Designing an antibody Fv against the PGDYG protein

The target, the PGDYG protein from Pseudomonadota: MPMLADIDLRSDPAAAFYLKHEVVDVVFATEPGELISREGPNRYQPGDALITSRGGDRWCVSRDRFDPKYEAVPPLAHGQDGAYRNKPIPVLAREMHEAFSIARSAGGDVLHGKPGDWLMQYAPGDYGITERARFEQVYRPLQD

The starting Fv, numbered sequentially along its heavy (H:) and light (L:) chains: VH: QITLKESGPTLVKPTQTLTLTCTVSGFLPTLYKDHWIRQPPGKALEWLGVIDYDGDTTYNAAFMSRLTITKDNSKNQVVLTMNNMDPVDTATYYCARQEGHYSNLDYWGQGTLVTVSS VL: DIQMTQSPSSLSASVGDRVTITCKASQDIYFFLAWYQQKPGKAPKLLIYDATTRETGVPDRFSGSGYGTDFTFTISSLQPEDIATYFCQQNPRKRFTFGQGTKLEIK

This is the structural model for those sequences.
């Protein structure tokens, strides 16, 4: 299982830019409270965005961190409860055909990929792995 | 180390065909895209076109009827051919490289001034 | 084609001033915007790519911001060697387009 080094997907002909198109359901809190996320209890304050994924995962985000990252799905107006999606930020990605390892960042955790996983480059030196089924579900190629 | 150098005639008569050669070194032309850009004296940069590592070209629509970009990887050369030159085509012509599909023009040649006049 | 409109066309400022140049794209180009510096008689030099990322060796007084259609280039404290013309350029597609340039002078 090769450890990848000096990767830059900008120069990889198998890589392209992709946009994430995932829709979540958002309710803006009116009272303080707590919800249970996959990572444990998350406390929230009035105004915070309470997010539920279509797969049932939940988390909360303060309003000032939510507003620059999400946009309402029309016809919803921003600030109303309903369907939102991440603002489209292009990411470089390529499908990997063999097992591999890569450091998430300099000095960061080592990530392990399987054949069929997608290697993600969020910035030079900033990597991730997305499993094939998940990638195909939420990512679409950036139109030329 | 990485260099691009434009060469060719500095004076061309109206209606003639301009041929400019970009000679590259310090990188393999099969791994990079090569661009031609021009700048009329005192005016803005005008992008002319690009040839990618497998020979595919894309041209500025305003010039595509009279513009051809080719490459010879064995000589490390990228060639611009522009037909039917006119005095308005007087400009400094640059070649520049692009690393990969989605990066930018990180290295440029020094440029060559081409004057089109009788 | 995507048109890039730069403002201002020329600018005069003093050493130490904060300088701001803007660039507007005719359609959404996400973060695919670069800034170039061209000193008189020289080829352009890449300063900023992907809207905000400095090219290697570029001083940190140069910065970029923006997303979508509206982009800003900033020199935080103008130096004498920064006299140049500055160009924006988009490239999310195969066809590149440059802004018309901003000529920066020291008064």
């Amino acid at each position: 299982m090769p450890m990848l080094a000096d990767i830059d997907l900008r120069s990889d002909p198998a890589a392209a830019f992709y946009l994430k198109h995932e829709v979540v359901d958002v309710v803006f809190a009116t009272e303080p409270g707590e919800l249970i996320s996959r990572e444990g209890p998350n406390r929230y304050q009035p105004g915070d965005a309470l997010i539920t994924s279509r797969g049932g995962d939940r988390w909360c985000v303060s309003r000032d961190r939510f507003d620059p990252k999400y946009e309402a799905v029309p016809p919803l107006a921003h600030g109303q409860d309903g369907a939102y999606r991440n603002k489209p930020i292009p990411v470089l990605a390529r499908e990997m055909h063999e097992a591999f390892s890569i450091a998430r960042s300099a000095g960061g955790d080592v990530l392990h990929g399987k054949p069929g996983d997608w290697l993600m480059q969020y910035a030079p030196g900033d990597y991730g792995i997305t499993e094939r089924a998940r990638f195909e579900q939420v990512y679409r190629p950036l139109q030329d | 180390q990485i260099t691009l150098k434009e060469s060719g005639p500095t004076l061309v008569k109206p209606t003639q065909t301009l041929t400019l050669t970009c000679t590259v070194s310090g990188f393999l032309p099969t791994l990079y895209k090569d661009h031609w850009i021009r700048q009329p004296p005192g005016k803005a940069l005008e992008w002319l076109g690009v040839i990618d590592y497998d020979g595919d070209t894309t041209y500025n629509a305003a010039f595509m009827s009279r513009l051809t970009i080719t490459k010879d990887n064995s000589k490390n050369q990228v060639v611009l051919t522009m037909n039917n030159m006119d005095p308005v085509d007087t400009a400094t012509y640059y070649c520049a490289r692009q690393e990969g599909h989605y990066s930018n023009l990180d290295y440029w040649g020094q440029g060559t001034l081409v004057t089109v006049s009788s | 084609d995507i048109q890039m409109t730069q403002s201002p066309s020329s600018l005069s400022a003093s050493v130490g001033d904060r300088v701001t140049i803007t660039c507007k794209a005719s359609q959404d180009i996400y973060f695919f915007l670069a800034w170039y510096q061209q000193k008189p008689g020289k080829a352009p030099k890449l300063l900023i790519y992907d809207a905000t990322t400095r090219e290697t060796g570029v001083p940190d007084r140069f910065s970029g911001s923006g997303y979508g259609t509206d982009f800003t280039f900033t020199i935080s404290s103008l130096q004498p060697e920064d006299i140049a013309t500055y160009f924006c350029q988009q490239n999310p597609r195969k066809r590149f387009t440059f802004g018309q340039g901003t000529k920066l002078e020291i008064k």

Every structure and every change in binding described here is a computed estimate, not a measurement.

1. Consider H:E99D + L:F32H, which is predicted to weaken binding. In the start, our first working design, H:Glu99 rests against target Ser11, and L:Phe32 covers target Phe17, Pro90 and Leu142. The candidate has no reliable pose. Aspartate's shorter reach or histidine's polarity on a hydrophobic patch could be responsible.

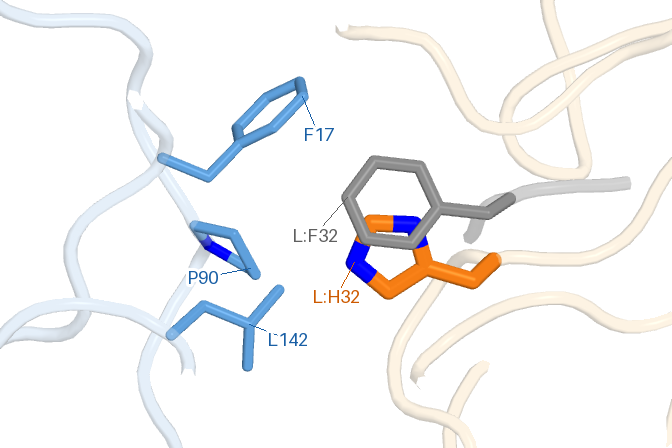
L:F32H beside target Phe17, Pro90 and Leu142, with the old side chain gray, the new one orange and target residues blue. These views use one predicted model apiece and draw its polar contacts as dashes; the text counts only contacts that most of the models share.

2. Carrying H:G100D + H:S103A, the binder is expected to bind worse than the working design. Both original CDR-H3 residues graze target Arg10, and the glycine also brushes target Ser11. The new pose is uncertain, but aspartate may crowd the loop, or the serine hydroxyl may be missed.

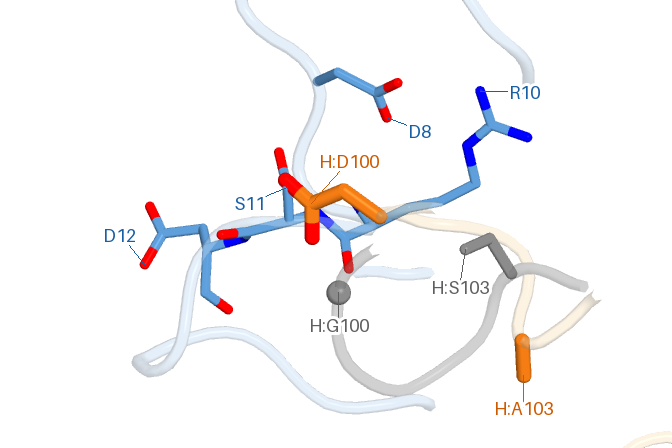
H:G100D + H:S103A laid onto the earlier pose, near target Asp8, Arg10, Ser11 and Asp12.

3. Against the working design, L:P92Y + L:R93T likely loses on predicted binding. L:Pro92 makes no lasting contact, while L:Arg93 lies against target Asp144. No dependable pose emerges. Removing proline may loosen CDR-L3, and threonine gives up a positive charge beside an acid.

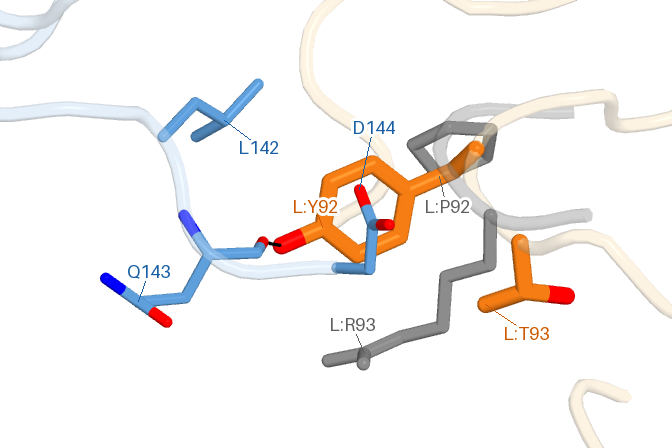
L:P92Y + L:R93T near target Leu142, Gln143 and Asp144.

4. Relative to the working design, H:Y53S + L:R93T is predicted to bind worse. H:Tyr53 only skims target Pro13, and the arginine beside target Asp144 is again replaced. The candidate cannot be placed reliably. Two losses sharing L:R93T cast suspicion on it, though neither isolates it.

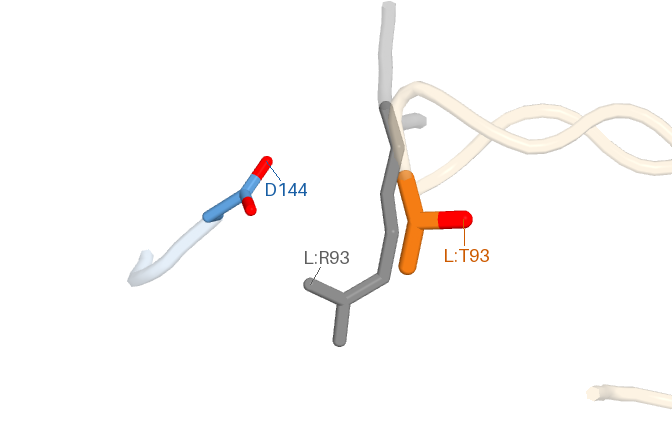
L:R93T beside target Asp144.

5. As for H:T30P + H:Y53N, the modelled binding is tighter. Neither new residue holds a steady contact. Instead, H:His101 gains hydrogen bonds to the backbone of target Asp12 and Ala15 and settles against that alanine, while H:Glu99 leaves target Ser11. The pair may act indirectly, by repositioning CDR-H3. Both substitutions enter the working design.

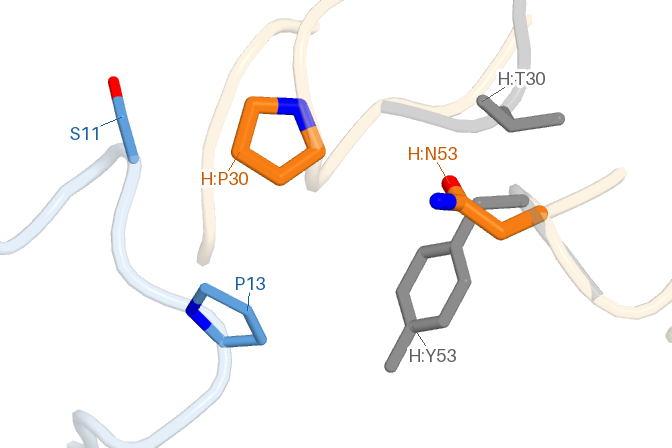
H:T30P + H:Y53N near target Ser11 and Pro13, with the old binder laid onto the new pose.

6. Consider H:N104Y + L:F32L, which is predicted to weaken binding greatly. H:Asn104 has no regular target partner, whereas L:Phe32 meets target Phe17, Pro90 and Leu142. Without a trustworthy pose, the cause stays open. Leucine keeps the hydrophobicity but loses the flat ring, and tyrosine may crowd CDR-H3.

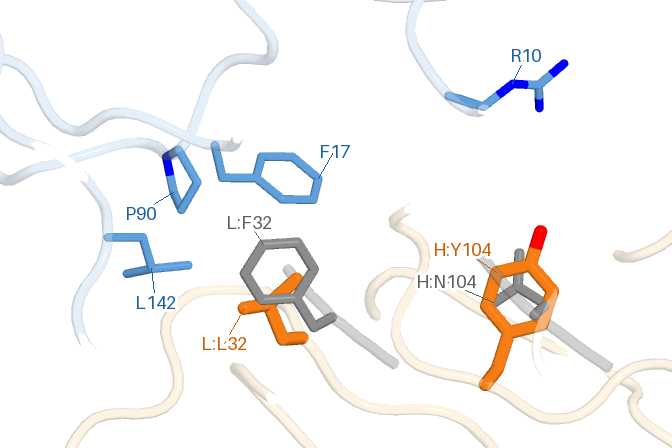
H:N104Y + L:F32L with target Arg10, Phe17, Pro90 and Leu142.

7. Carrying H:H101Y + L:Y30W, the binder is expected to bind far worse than the working design. H:His101 hydrogen-bonds to the target backbone at Arg10, Asp12 and Ala15, and L:Tyr30 spans target Leu19, Pro88, Pro90 and Leu142. The new pose is unresolved. Tyrosine probably cannot copy histidine's bonding geometry, and tryptophan may be too bulky.

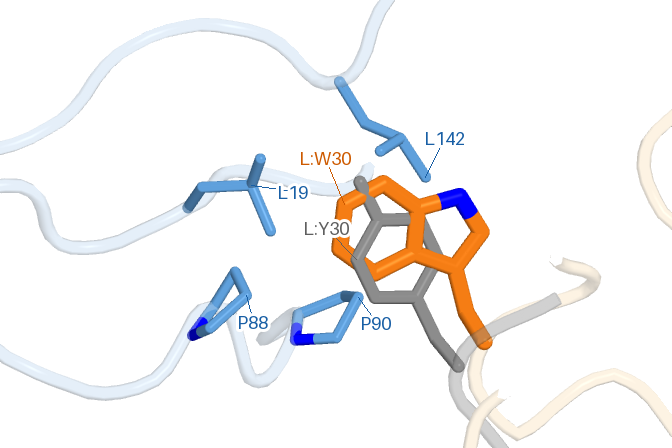
L:Y30W among target Leu19, Pro88, Pro90 and Leu142.

8. Against the working design, H:L31E + L:R93N loses on computed binding. H:Leu31 lightly touches target Arg10, Ser11 and Pro13, but glutamate brushes only the last. Of L:Arg93's faint contacts with target Gln143 and Asp144, asparagine keeps only the latter. H:His101 also loses its bond and packing with target Ala15, which may matter more.

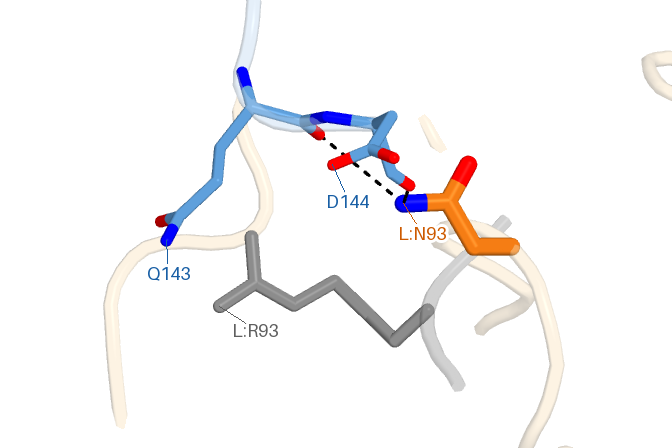
L:R93N near target Gln143 and Asp144.

9. Relative to the working design, L:I29V is predicted to bind better. Neither side chain steadily touches the target, yet H:His101 gains packing with target Leu92, and L:Arg93 with target Gln143. Trimming one carbon may let the loops settle differently, though the contacts do not show how. The substitution is carried forward.

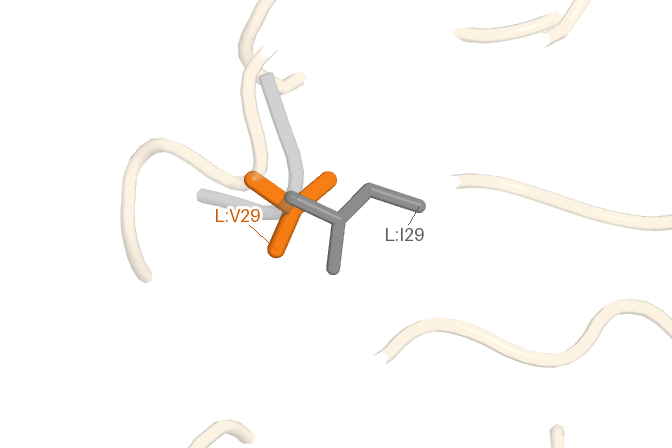
L:I29V, with no target residue close enough to draw.

10. With L:F31W + L:K94E, the modelled binding is much looser. L:Phe31 sits against target Phe17, Ile89 and Pro90, and L:Lys94 against target Asp144. The candidate finds no convincing pose. The larger ring may fit poorly, and glutamate may repel the aspartate.

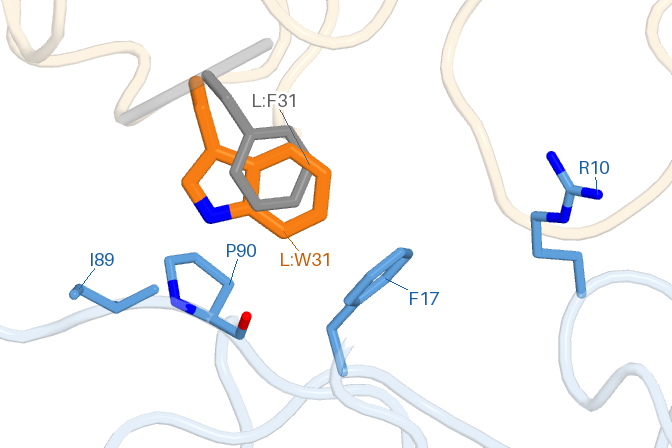
L:F31W with target Arg10, Phe17, Ile89 and Pro90.

11. Consider L:K94Y, which sharply worsens predicted binding. Lysine contacts target Asp144, whereas tyrosine finds no stable partner. This lone substitution suggests that a flexible, positive side chain suits the target's acidic end better than a neutral ring.

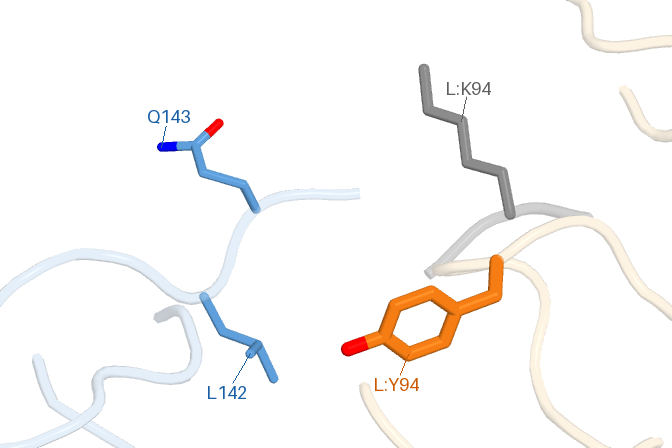
L:K94Y near target Leu142 and Gln143, with the old binder laid onto the new pose.

12. Carrying L:F31H + L:R93Y, the binder is expected to bind far worse than the working design. L:Phe31 contacts target Phe17, Ile89 and Pro90, and L:Arg93 contacts target Gln143 and Asp144. No clear pose results. A polar ring on the hydrophobic patch, the lost charge, or both could explain the drop.

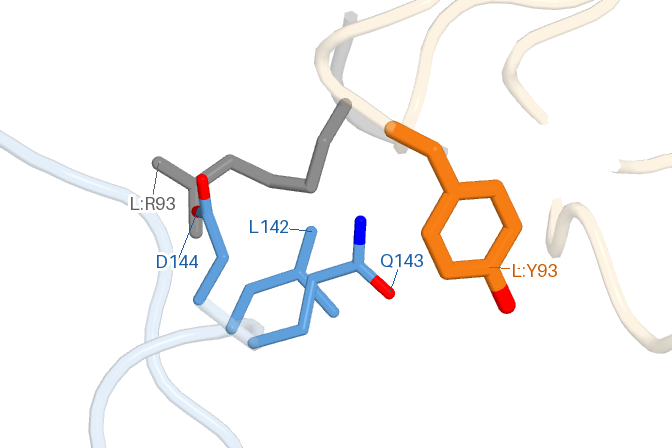
L:R93Y near target Leu142, Gln143 and Asp144.

13. Against the working design, L:Y30M loses heavily on computed binding. Methionine keeps the contacts with target Pro90 and Leu142 but not Leu19, and the pose shifts. H:Tyr102 gains target Ala16, Phe17 and Leu92, while H:His101 loses its packing with target Arg10 and its bonds to target Asp12 and Ala15. L:Tyr30 apparently helps orient the whole Fv, and the new packing does not seem to repay those losses.

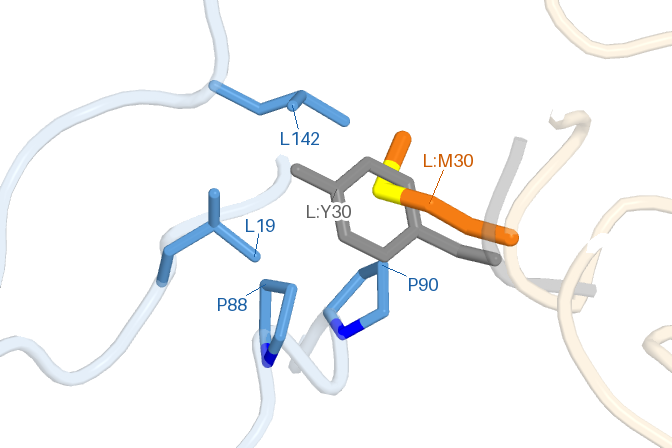
L:Y30M among target Leu19, Pro88, Pro90 and Leu142.

14. Relative to the working design, H:G100S is predicted to bind far worse. Serine grazes target Arg10 just as glycine does, and L:Tyr30 even gains target Pro88, so the contacts do not explain the loss. The loop may need a backbone shape that glycine adopts more easily.

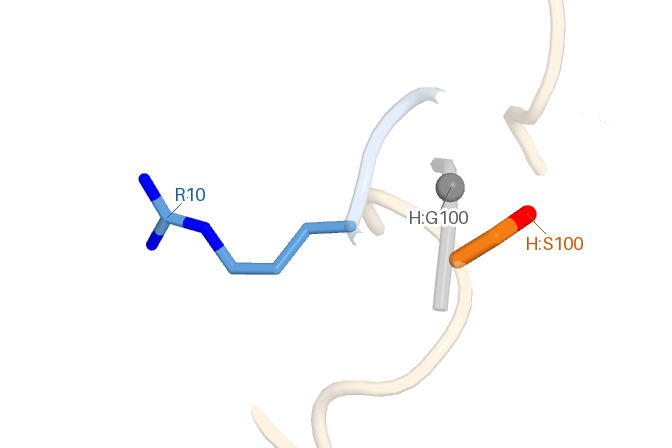
H:G100S beside target Arg10.

15. For H:G100E, the modelled binding is much looser. Glycine lightly touches target Arg10, and glutamate yields no reliable pose despite offering the opposite charge. Alongside the serine and aspartate candidates, this suggests that space or backbone freedom outweighs charge pairing here.

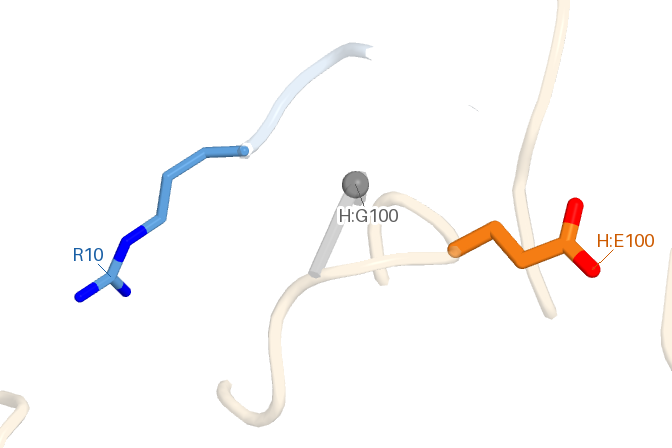
H:G100E laid onto the earlier pose, beside target Arg10.

16. Consider L:N91G + L:R93K, which is predicted to improve binding. Like arginine, L:Lys93 lies against target Gln143 and Asp144, and it adds a hydrogen bond to that glutamine's backbone. L:Tyr30 gains target Pro88. Neither residue at L:91 makes steady contact, but glycine may help the loop adjust, so the credit cannot be divided. Both substitutions are kept.

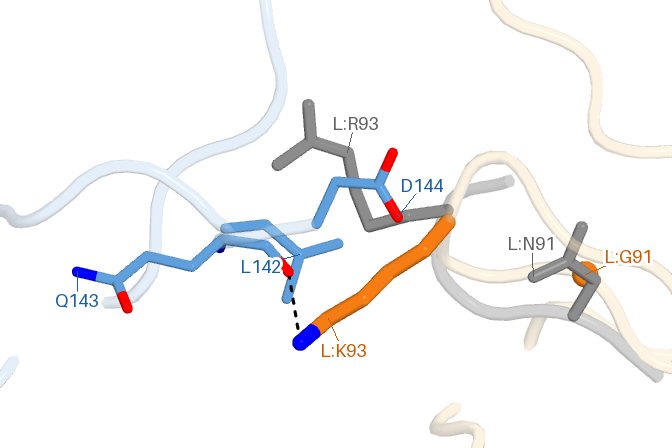
L:N91G + L:R93K near target Leu142, Gln143 and Asp144.

Candidate 16 is the best overall, carrying H:T30P + H:Y53N + L:I29V + L:N91G + L:R93K. Its predicted binding is far better than the start's, and its interface is modelled with moderate confidence.

The final sequence: VH: QITLKESGPTLVKPTQTLTLTCTVSGFLPPLYKDHWIRQPPGKALEWLGVIDNDGDTTYNAAFMSRLTITKDNSKNQVVLTMNNMDPVDTATYYCARQEGHYSNLDYWGQGTLVTVSS VL: DIQMTQSPSSLSASVGDRVTITCKASQDVYFFLAWYQQKPGKAPKLLIYDATTRETGVPDRFSGSGYGTDFTFTISSLQPEDIATYFCQQGPKKRFTFGQGTKLEIK

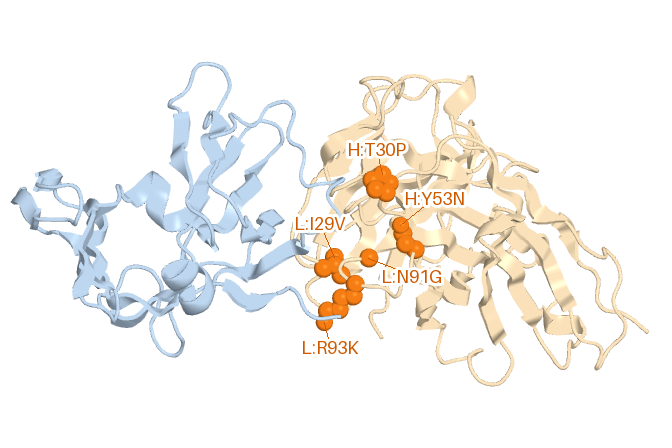
The final complex, with the target pale blue, the binder pale orange and side chains that differ from the start as orange spheres.

The predictions favor a binder that holds three parts of this target. The hydrophobic surface around target Phe17, Leu19, Pro90 and Leu142 suits the aromatic rings of L:Tyr30, L:Phe31 and L:Phe32, with L:Tyr67 bonding to the backbone of target Pro88. The target stretch from Arg10 to Ala15 suits a compact hydrogen-bonding ring, H:His101, preceded by H:Gly100, while L:Asp50 forms a salt bridge with that arginine. Target Gln143 and Asp144 suit flexible, positive side chains, here L:Lys93 and L:Lys94. Away from the contacts, valine is favored over isoleucine at L:29.

The clearest things to avoid, each predicted from a single substitution, are serine or glutamate at H:100, methionine at L:30 and tyrosine at L:94. The predictions also lean against replacing H:His101, making the CDR-L1 rings larger or more polar, and removing the charge at L:93, although that evidence comes only from paired substitutions.